# A nanobody interface with a Bacillus response regulator

The target is a response regulator from the Bacillus cereus group, or possibly one domain of it. Its site is formed by loops and helical segments that mix aromatic and aliphatic side chains with charged ones, many of them acidic. All structures and binding effects described here are computed, and none has been measured.

Target sequence: MQKVVLGMKYEPFYKFFLDHFQGDFDICETNINKFEDVNTYVSQYKPEVLIFAEQFLEFEDEDNKDEKIIELIKSLSKNIRVCYMCIRNIDDPFFDQLKELGITDIFYTPEIDMNRIKQQLKKRANKDNVVFYGTTEPIK

Starting nanobody sequence: QVQLQESGGGLVQPGGSLRLSCAASGTTLSRYLVGWYRQAPGKERELVASIISPDYTYYAESVEGRFTISRDNVKNTLYLQMNSLKPEDTAMYYCRDYVIDSWGQGTQVTVSS

This is the structural model for those sequences.
Amino acid sequence: MQKVVLGMKYEPFYKFFLDHFQGDFDICETNINKFEDVNTYVSQYKPEVLIFAEQFLEFEDEDNKDEKIIELIKSLSKNIRVCYMCIRNIDDPFFDQLKELGITDIFYTPEIDMNRIKQQLKKRANKDNVVFYGTTEPIK
Amino acid sequence: QVQLQESGGGLVQPGGSLRLSCAASGTTLSRYLVGWYRQAPGKERELVASIISPDYTYYAESVEGRFTISRDNVKNTLYLQMNSLKPEDTAMYYCRDYVIDSWGQGTQVTVSS
Repeated sequence: MQKVVLGMKYEPFYKFFLDHFQGDFDICETNINKFEDVNTYVSQYKPEVLIFAEQFLEFEDEDNKDEKIIELIKSLSKNIRVCYMCIRNIDDPFFDQLKELGITDIFYTPEIDMNRIKQQLKKRANKDNVVFYGTTEPIK
Repeated sequence: QVQLQESGGGLVQPGGSLRLSCAASGTTLSRYLVGWYRQAPGKERELVASIISPDYTYYAESVEGRFTISRDNVKNTLYLQMNSLKPEDTAMYYCRDYVIDSWGQGTQVTVSS
């Protein structure tokens, strides 16, 4: 099973993901409250997957959130697959920066679809099949 | 310019009950990824209860069995029914909507002996 770190607040999301992903992924227990805690646990566990959800984190500096997220992603080992979750407009230019960094798993989701996320992460990351989901449909 | 507004706080004796309400102005409060936080003086804000998905509702261990979170889908109002209140429940209670990415201003709950 792939080892996963959840880049989101421990309460309520750790148990929520654990209960839904059990049997498919090894969810590392992380006591995250702020964005600034994420890299500590990634460095500690060295996961195959980071599921990162900006809307489920507190940022010390909200005005520079985009820059801080880019800095984090640039600092990660290239072996780590990043699954990025957000509630941004689909035409937000930030997505172009993420794609330039090789992020292939981007979810725009006002509703968390756990089955969709699981099925996406079971497929190999592929730059030719970059997928950006709304609530229900893959975009090729 | 979304505003979340809490109400229903107040002063109550130990063992009492209160019901908190939260509504959004300028938009509709989300059905999921909504919840209640609280912050006591000198402490970090903590999650109390949340409706995460249609089949997953979270409660902090300290309130489970005493508090009930619910949503009125006609009035688009989030509630927190607080029963068997204890002095340690004294805090400012905040409504949170993760989809709208908004907080309320808070409503004070004081449980005094």

Numbering is sequential along each chain and follows no antibody scheme. Each round mutates the template, the best nanobody so far.

## CDR1 and CDR2 against the target's phenylalanines

Round 1 introduces L33D in CDR1, and the modelled interaction gets much weaker. L33 rests against target F56 and I112, whereas the mutant cannot be placed reliably. Burying a carboxylate among these nonpolar groups is probably costly.

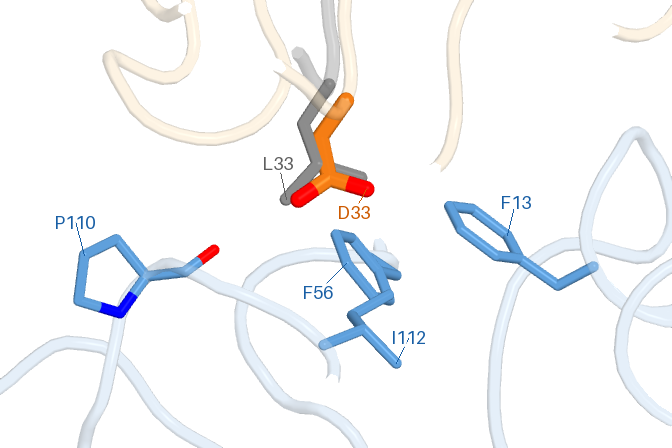
L33D beside target F13, F56, P110 and I112, with the old side chain gray, the new one orange and target residues blue. Only one of the repeated predictions is pictured each time, with dashes for its possible hydrogen bonds; the description keeps to bonds found in a majority of the models.

In round 2, S53L in CDR2 is predicted to impair binding. The serine lies against target F16, and the leucine variant has no dependable pose. Added hydrophobicity alone seems not to help here, even beside an aromatic ring.

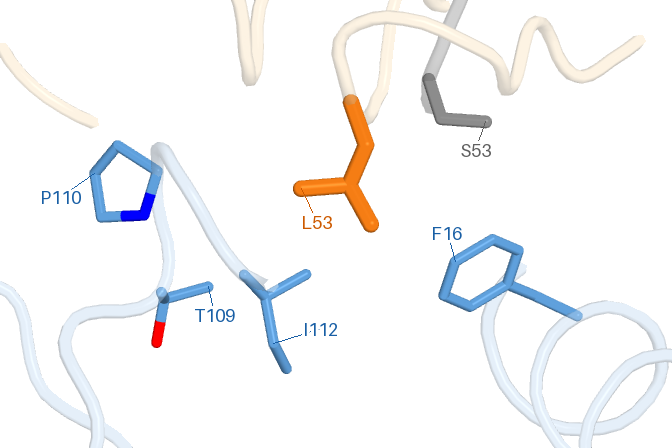
S53L with target F16, T109, P110 and I112.

Round 3 makes Y58F in CDR2, which is computed to be about neutral and is not retained. Phenylalanine preserves the packing against target E11 and P12 but loses the hydrogen bond to E11, suggesting that this bond contributes little.

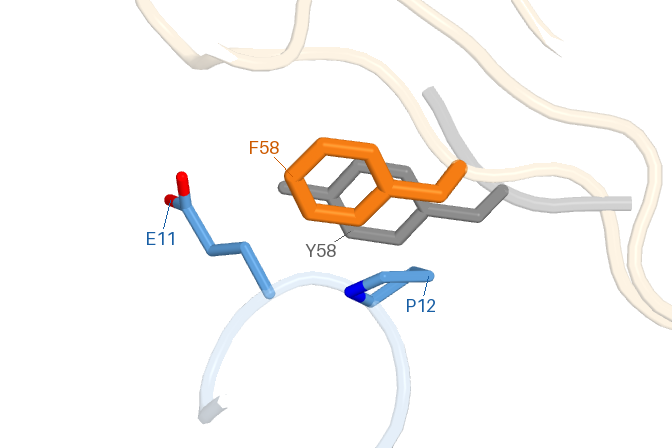
Y58F with target E11 and P12.

Round 4 combines Y56E and Y58L in CDR2 with V99Y in CDR3, and is far inferior by the score. In the template, Y56 meets target F16, Y58 meets E11 and P12, and V99 meets I87 and P110. No reliable complex emerges for the variant. Charge beside F16 or crowding near I87 could be responsible, but the effects cannot be separated.

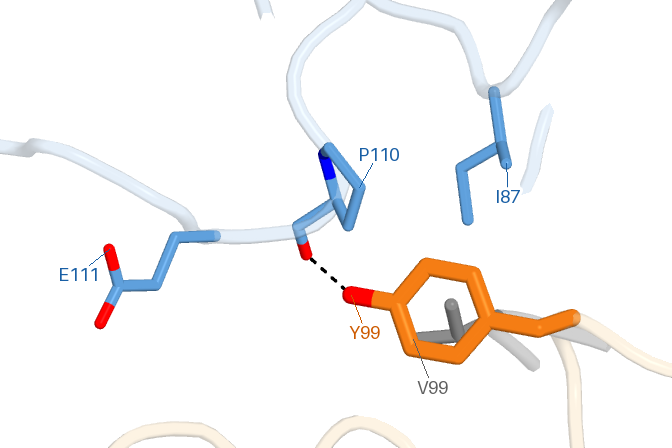
V99Y with target I87, P110 and E111.

The mutations of round 5, I52M and Y58H in CDR2 with Y98S in CDR3, are computed to be unfavorable. I52 normally contacts target P12 and F16, Y58 contacts E11 and P12, and Y98 lies against F13 and F56. The variant's placement is uncertain, plausibly in part because serine cannot replace aromatic packing. The starting design remains the template.

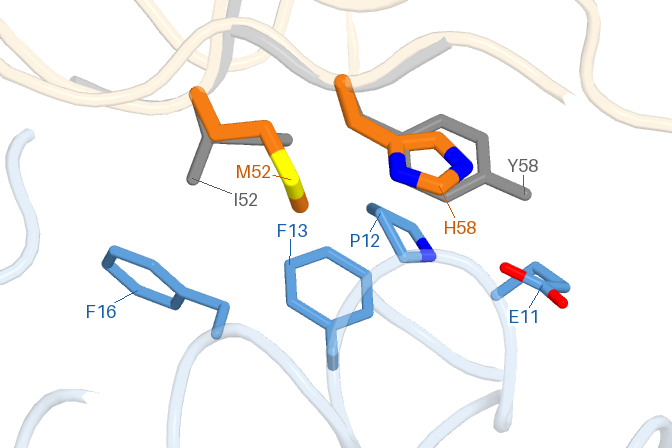
I52M and Y58H laid onto the earlier pose, with target E11, P12, F13 and F16.

With S53R and Y58V in round 6, the modelled interaction gets stronger, and both enter the template. R53 keeps the contact with target F16 and adds a hydrogen bond to the I112 backbone, while V58 gives up E11 but retains P12. Elsewhere, binder S50 now touches target P12, and binder Y56 hydrogen-bonds to target D19. Arginine offers a polar tip that leucine lacked, which may matter, although neither mutation is tested alone.

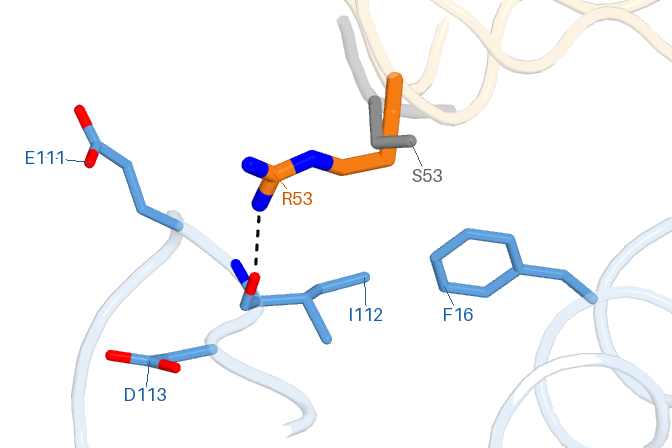
S53R with target F16, E111, I112 and D113.

## CDR3 and the acidic loop

Round 7 reverses a charge in CDR3 with D101R, which is predicted to improve binding and is carried forward. D101 has no persistent partner. R101 forms a salt bridge with target E62, lies against F59 and hydrogen-bonds to the backbone of E54, Q55 and L57. The pose shifts, pairing binder R96 with target E58 and breaking the bond from binder Y56 to target D19. A long, positive hydrogen-bond donor appears to suit this acidic loop, despite the like charge of target K65 nearby.

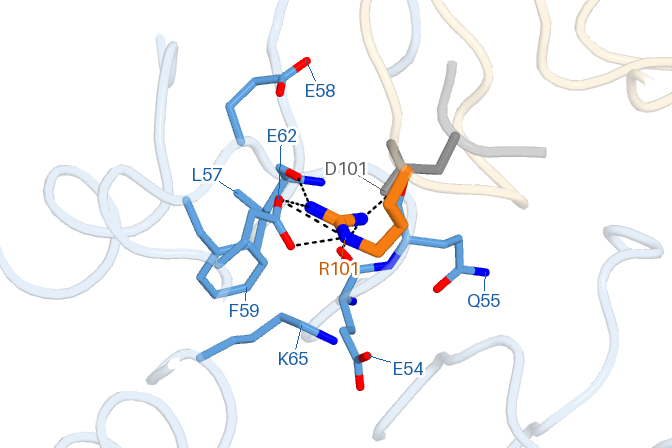
D101R with target E54, Q55, L57, E58, F59, E62 and K65.

## CDR1 and the surface around target F56

Round 8 places S30R, R31Y and L33Y in CDR1, a set computed to be highly unfavorable and not kept. S30 grazes target I139, while R31 rests against I139 and K140 and bonds to the K140 backbone. Neither replacement holds a steady contact, and the pose shifts. Y33 touches target F56 as leucine did, so the losses at positions 30 and 31 offer a possible explanation.

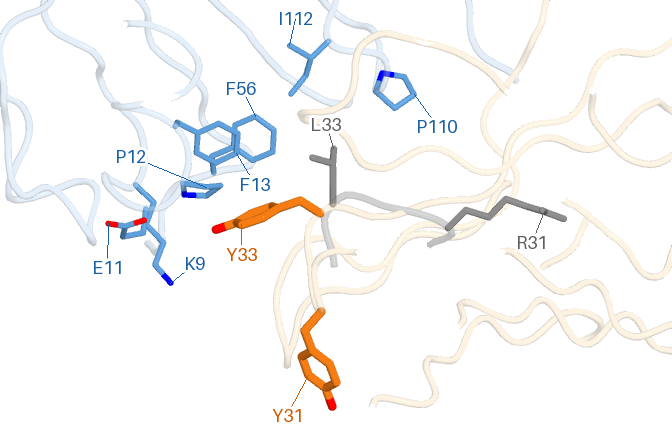
L33Y and R31Y with target K9, E11, P12, F13, F56, P110 and I112.

Round 9 combines L29I, L33Y and I52V; the variant is superior by the score and becomes the template. Y33 extends the packing from target F56 to I87 and I112, and hydrogen-bonds to the P110 backbone. V52 keeps isoleucine's contacts with target P12, F13 and F16, and position 29 has no steady partner before or after. Binder Y98 also gains hydrogen bonds to target K9 and E58. Since L33Y appears in round 8 too, its value may depend on its neighbors, perhaps on room left by the smaller V52.

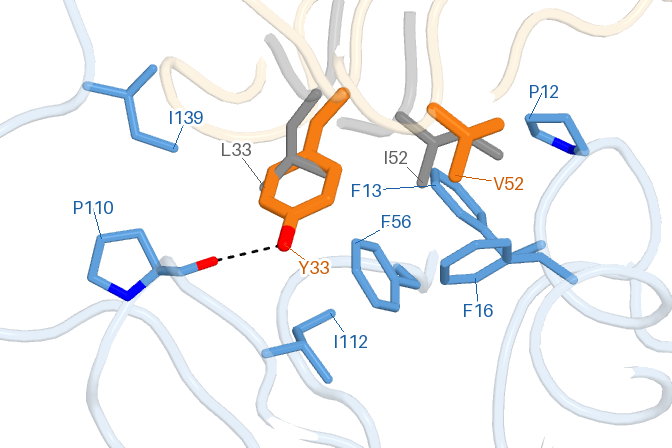
L33Y and I52V with target P12, F13, F16, F56, P110, I112 and I139.

## CDR3 between target F13 and E62

In round 10, Y98V, V99Q and R101K make the modelled interaction far weaker. The template's Y98 engages target K9, F13 and E58, V99 touches I87, and R101 holds the acidic loop. The variant adopts a different pose, with V98 against target F16 and I112, Q99 against F16, and K101 against H20. A positive charge at position 101 is not enough to preserve the arrangement in this combination.

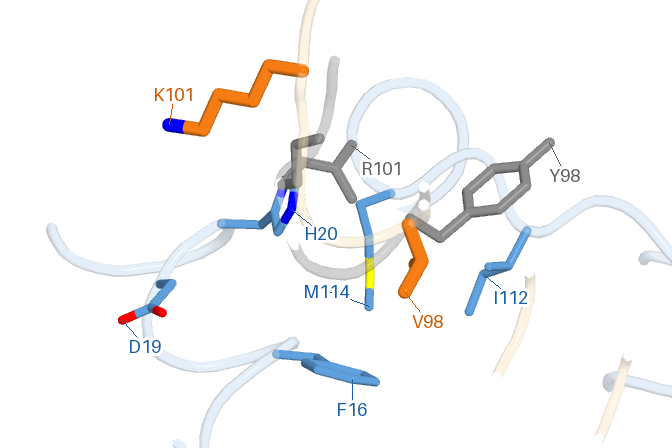
Y98V and R101K, with the old binder laid onto the new pose beside target F16, D19, H20, I112 and M114.

R101S alone, in round 11, is predicted to impair binding severely. Serine is uncharged and presumably too short to reach target E62, F59 and the backbone of Q55 and L57 as arginine does. No trustworthy pose is found, which supports an anchoring role for R101.

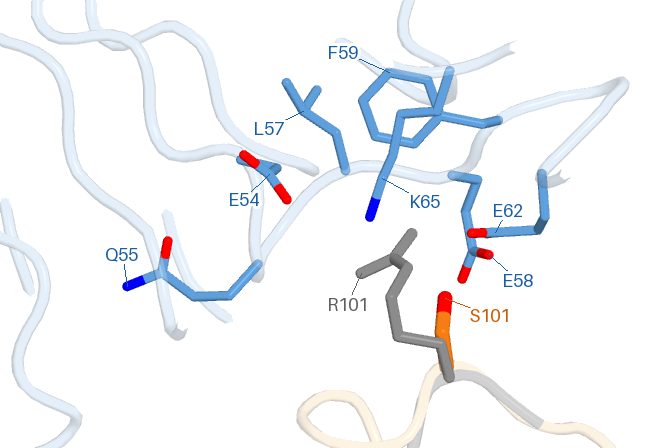
R101S laid onto the earlier pose, with target E54, Q55, L57, E58, F59, E62 and K65.

Round 12 spans the CDRs with R31M, Y56R and R101Y, and is markedly inferior by the score. Position 31 now has no stable contact as either residue. In a different pose, position 56 leaves target F16 and puts its new positive charge near K65, while Y101 leaves the acidic loop for target F16, H20 and M114. Loss of R101 is a likely contributor, given round 11.

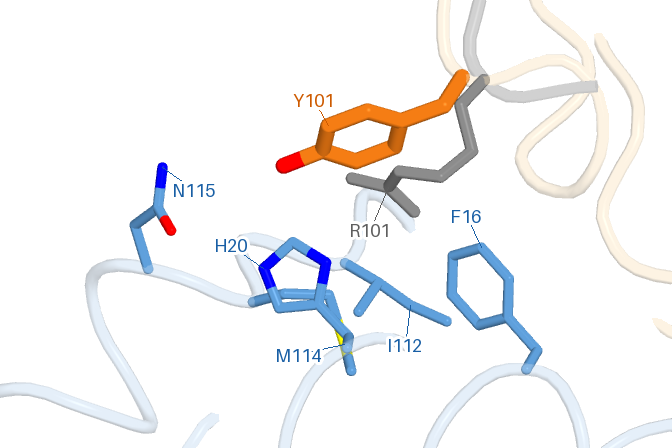
R101Y, with the old binder laid onto the new pose beside target F16, H20, I112, M114 and N115.

## The tyrosines of CDR1 and CDR3

Round 13 tests Y32L in CDR1, which is computed to be strongly unfavorable. Y32 only brushes target P110 and E111, yet the mutant has no well-defined placement. These contacts do not explain so large an effect; the ring may help shape the loop.

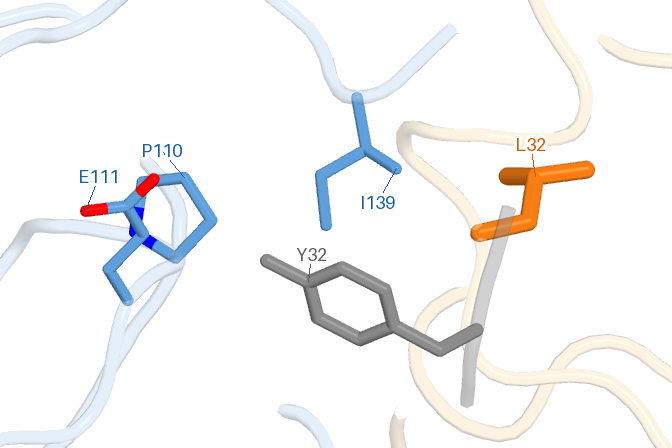
Y32L laid onto the earlier pose, with target P110, E111 and I139.

With Y33T in round 14, the modelled interaction becomes much weaker. The pose is no longer reliable. Threonine retains a hydroxyl but probably lacks the reach to bond to the target's P110 backbone while covering F56, I87 and I112.

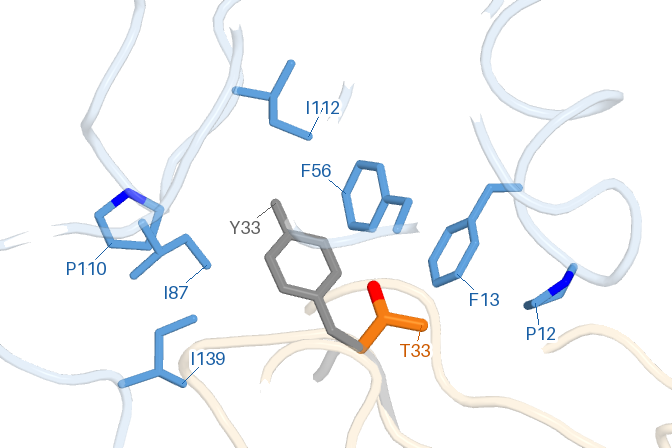
Y33T laid onto the earlier pose, with target P12, F13, F56, I87, P110, I112 and I139.

Round 15 makes Y98L, and binding is predicted to be greatly impaired. Leucine cannot reproduce the hydrogen bonds to target K9 and E58, and it offers F13 no aromatic face. Without a dependable pose for the variant, the contributions of ring and hydroxyl remain unresolved.

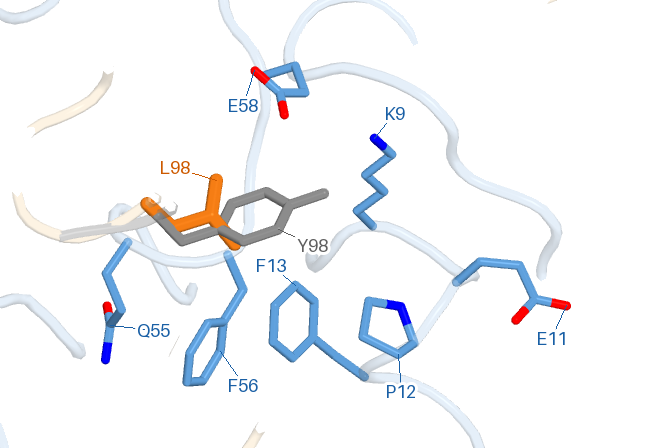
Y98L with target K9, E11, P12, F13, Q55, F56 and E58.

## CDR2 beside target F16

Round 16 joins R31S with V52L and R53N, and is inferior by the score. Position 31 still lacks a steady partner, L52 retains target P12, F13 and F16, and N53 touches F16 as arginine did. Binder Y56 even regains its hydrogen bond to target D19, so the contacts leave the decline unexplained.

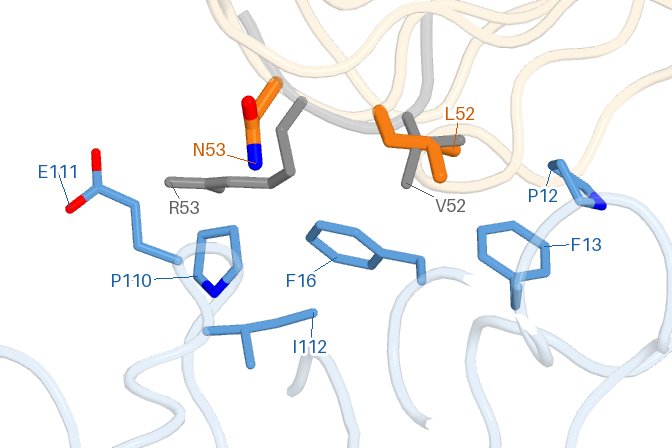
V52L and R53N with target P12, F13, F16, P110, E111 and I112.

## The interface as a whole

The best design is the template from round 9, carrying L29I, L33Y, I52V, S53R, Y58V and D101R. It is far superior to the start by the score, and its interface is predicted with confidence.

Its sequence: QVQLQESGGGLVQPGGSLRLSCAASGTTISRYYVGWYRQAPGKERELVASIVRPDYTVYAESVEGRFTISRDNVKNTLYLQMNSLKPEDTAMYYCRDYVIRSWGQGTQVTVSS

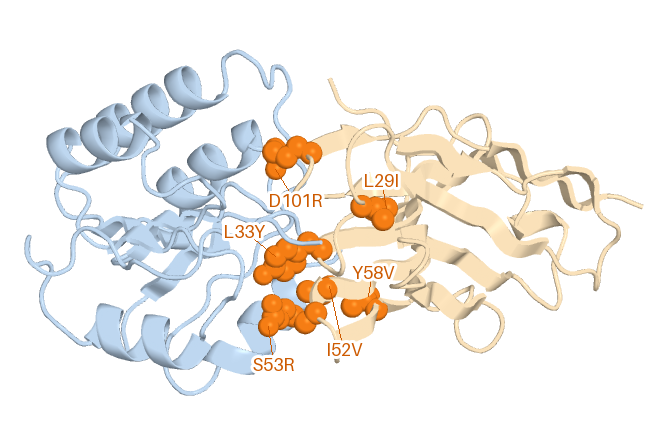
The whole final complex, with the target pale blue, the binder pale orange and side chains that differ from the start as orange spheres.

The predictions favor a binder that covers the target's nonpolar surface and brings positive charge to its acidic loop. Arginine is the preferred residue among those tried at binder position 101, where it engages target E62 and the loop backbone, alongside binder R96 paired with target E58. Tyrosines at 33 and 98 combine packing with hydrogen bonds, and tyrosine is also favored at 32 despite its light contact. Around them, valines at 52, 58 and 99, together with R53 and Y56, cover target P12, F13, F16 and I87, although their individual merits are less certain. Framework Y37 and L47 add contacts with target E11.

The predictions disfavor aspartate or threonine at binder position 33, leucine at 32, 53 or 98, and a short side chain such as aspartate or serine at 101.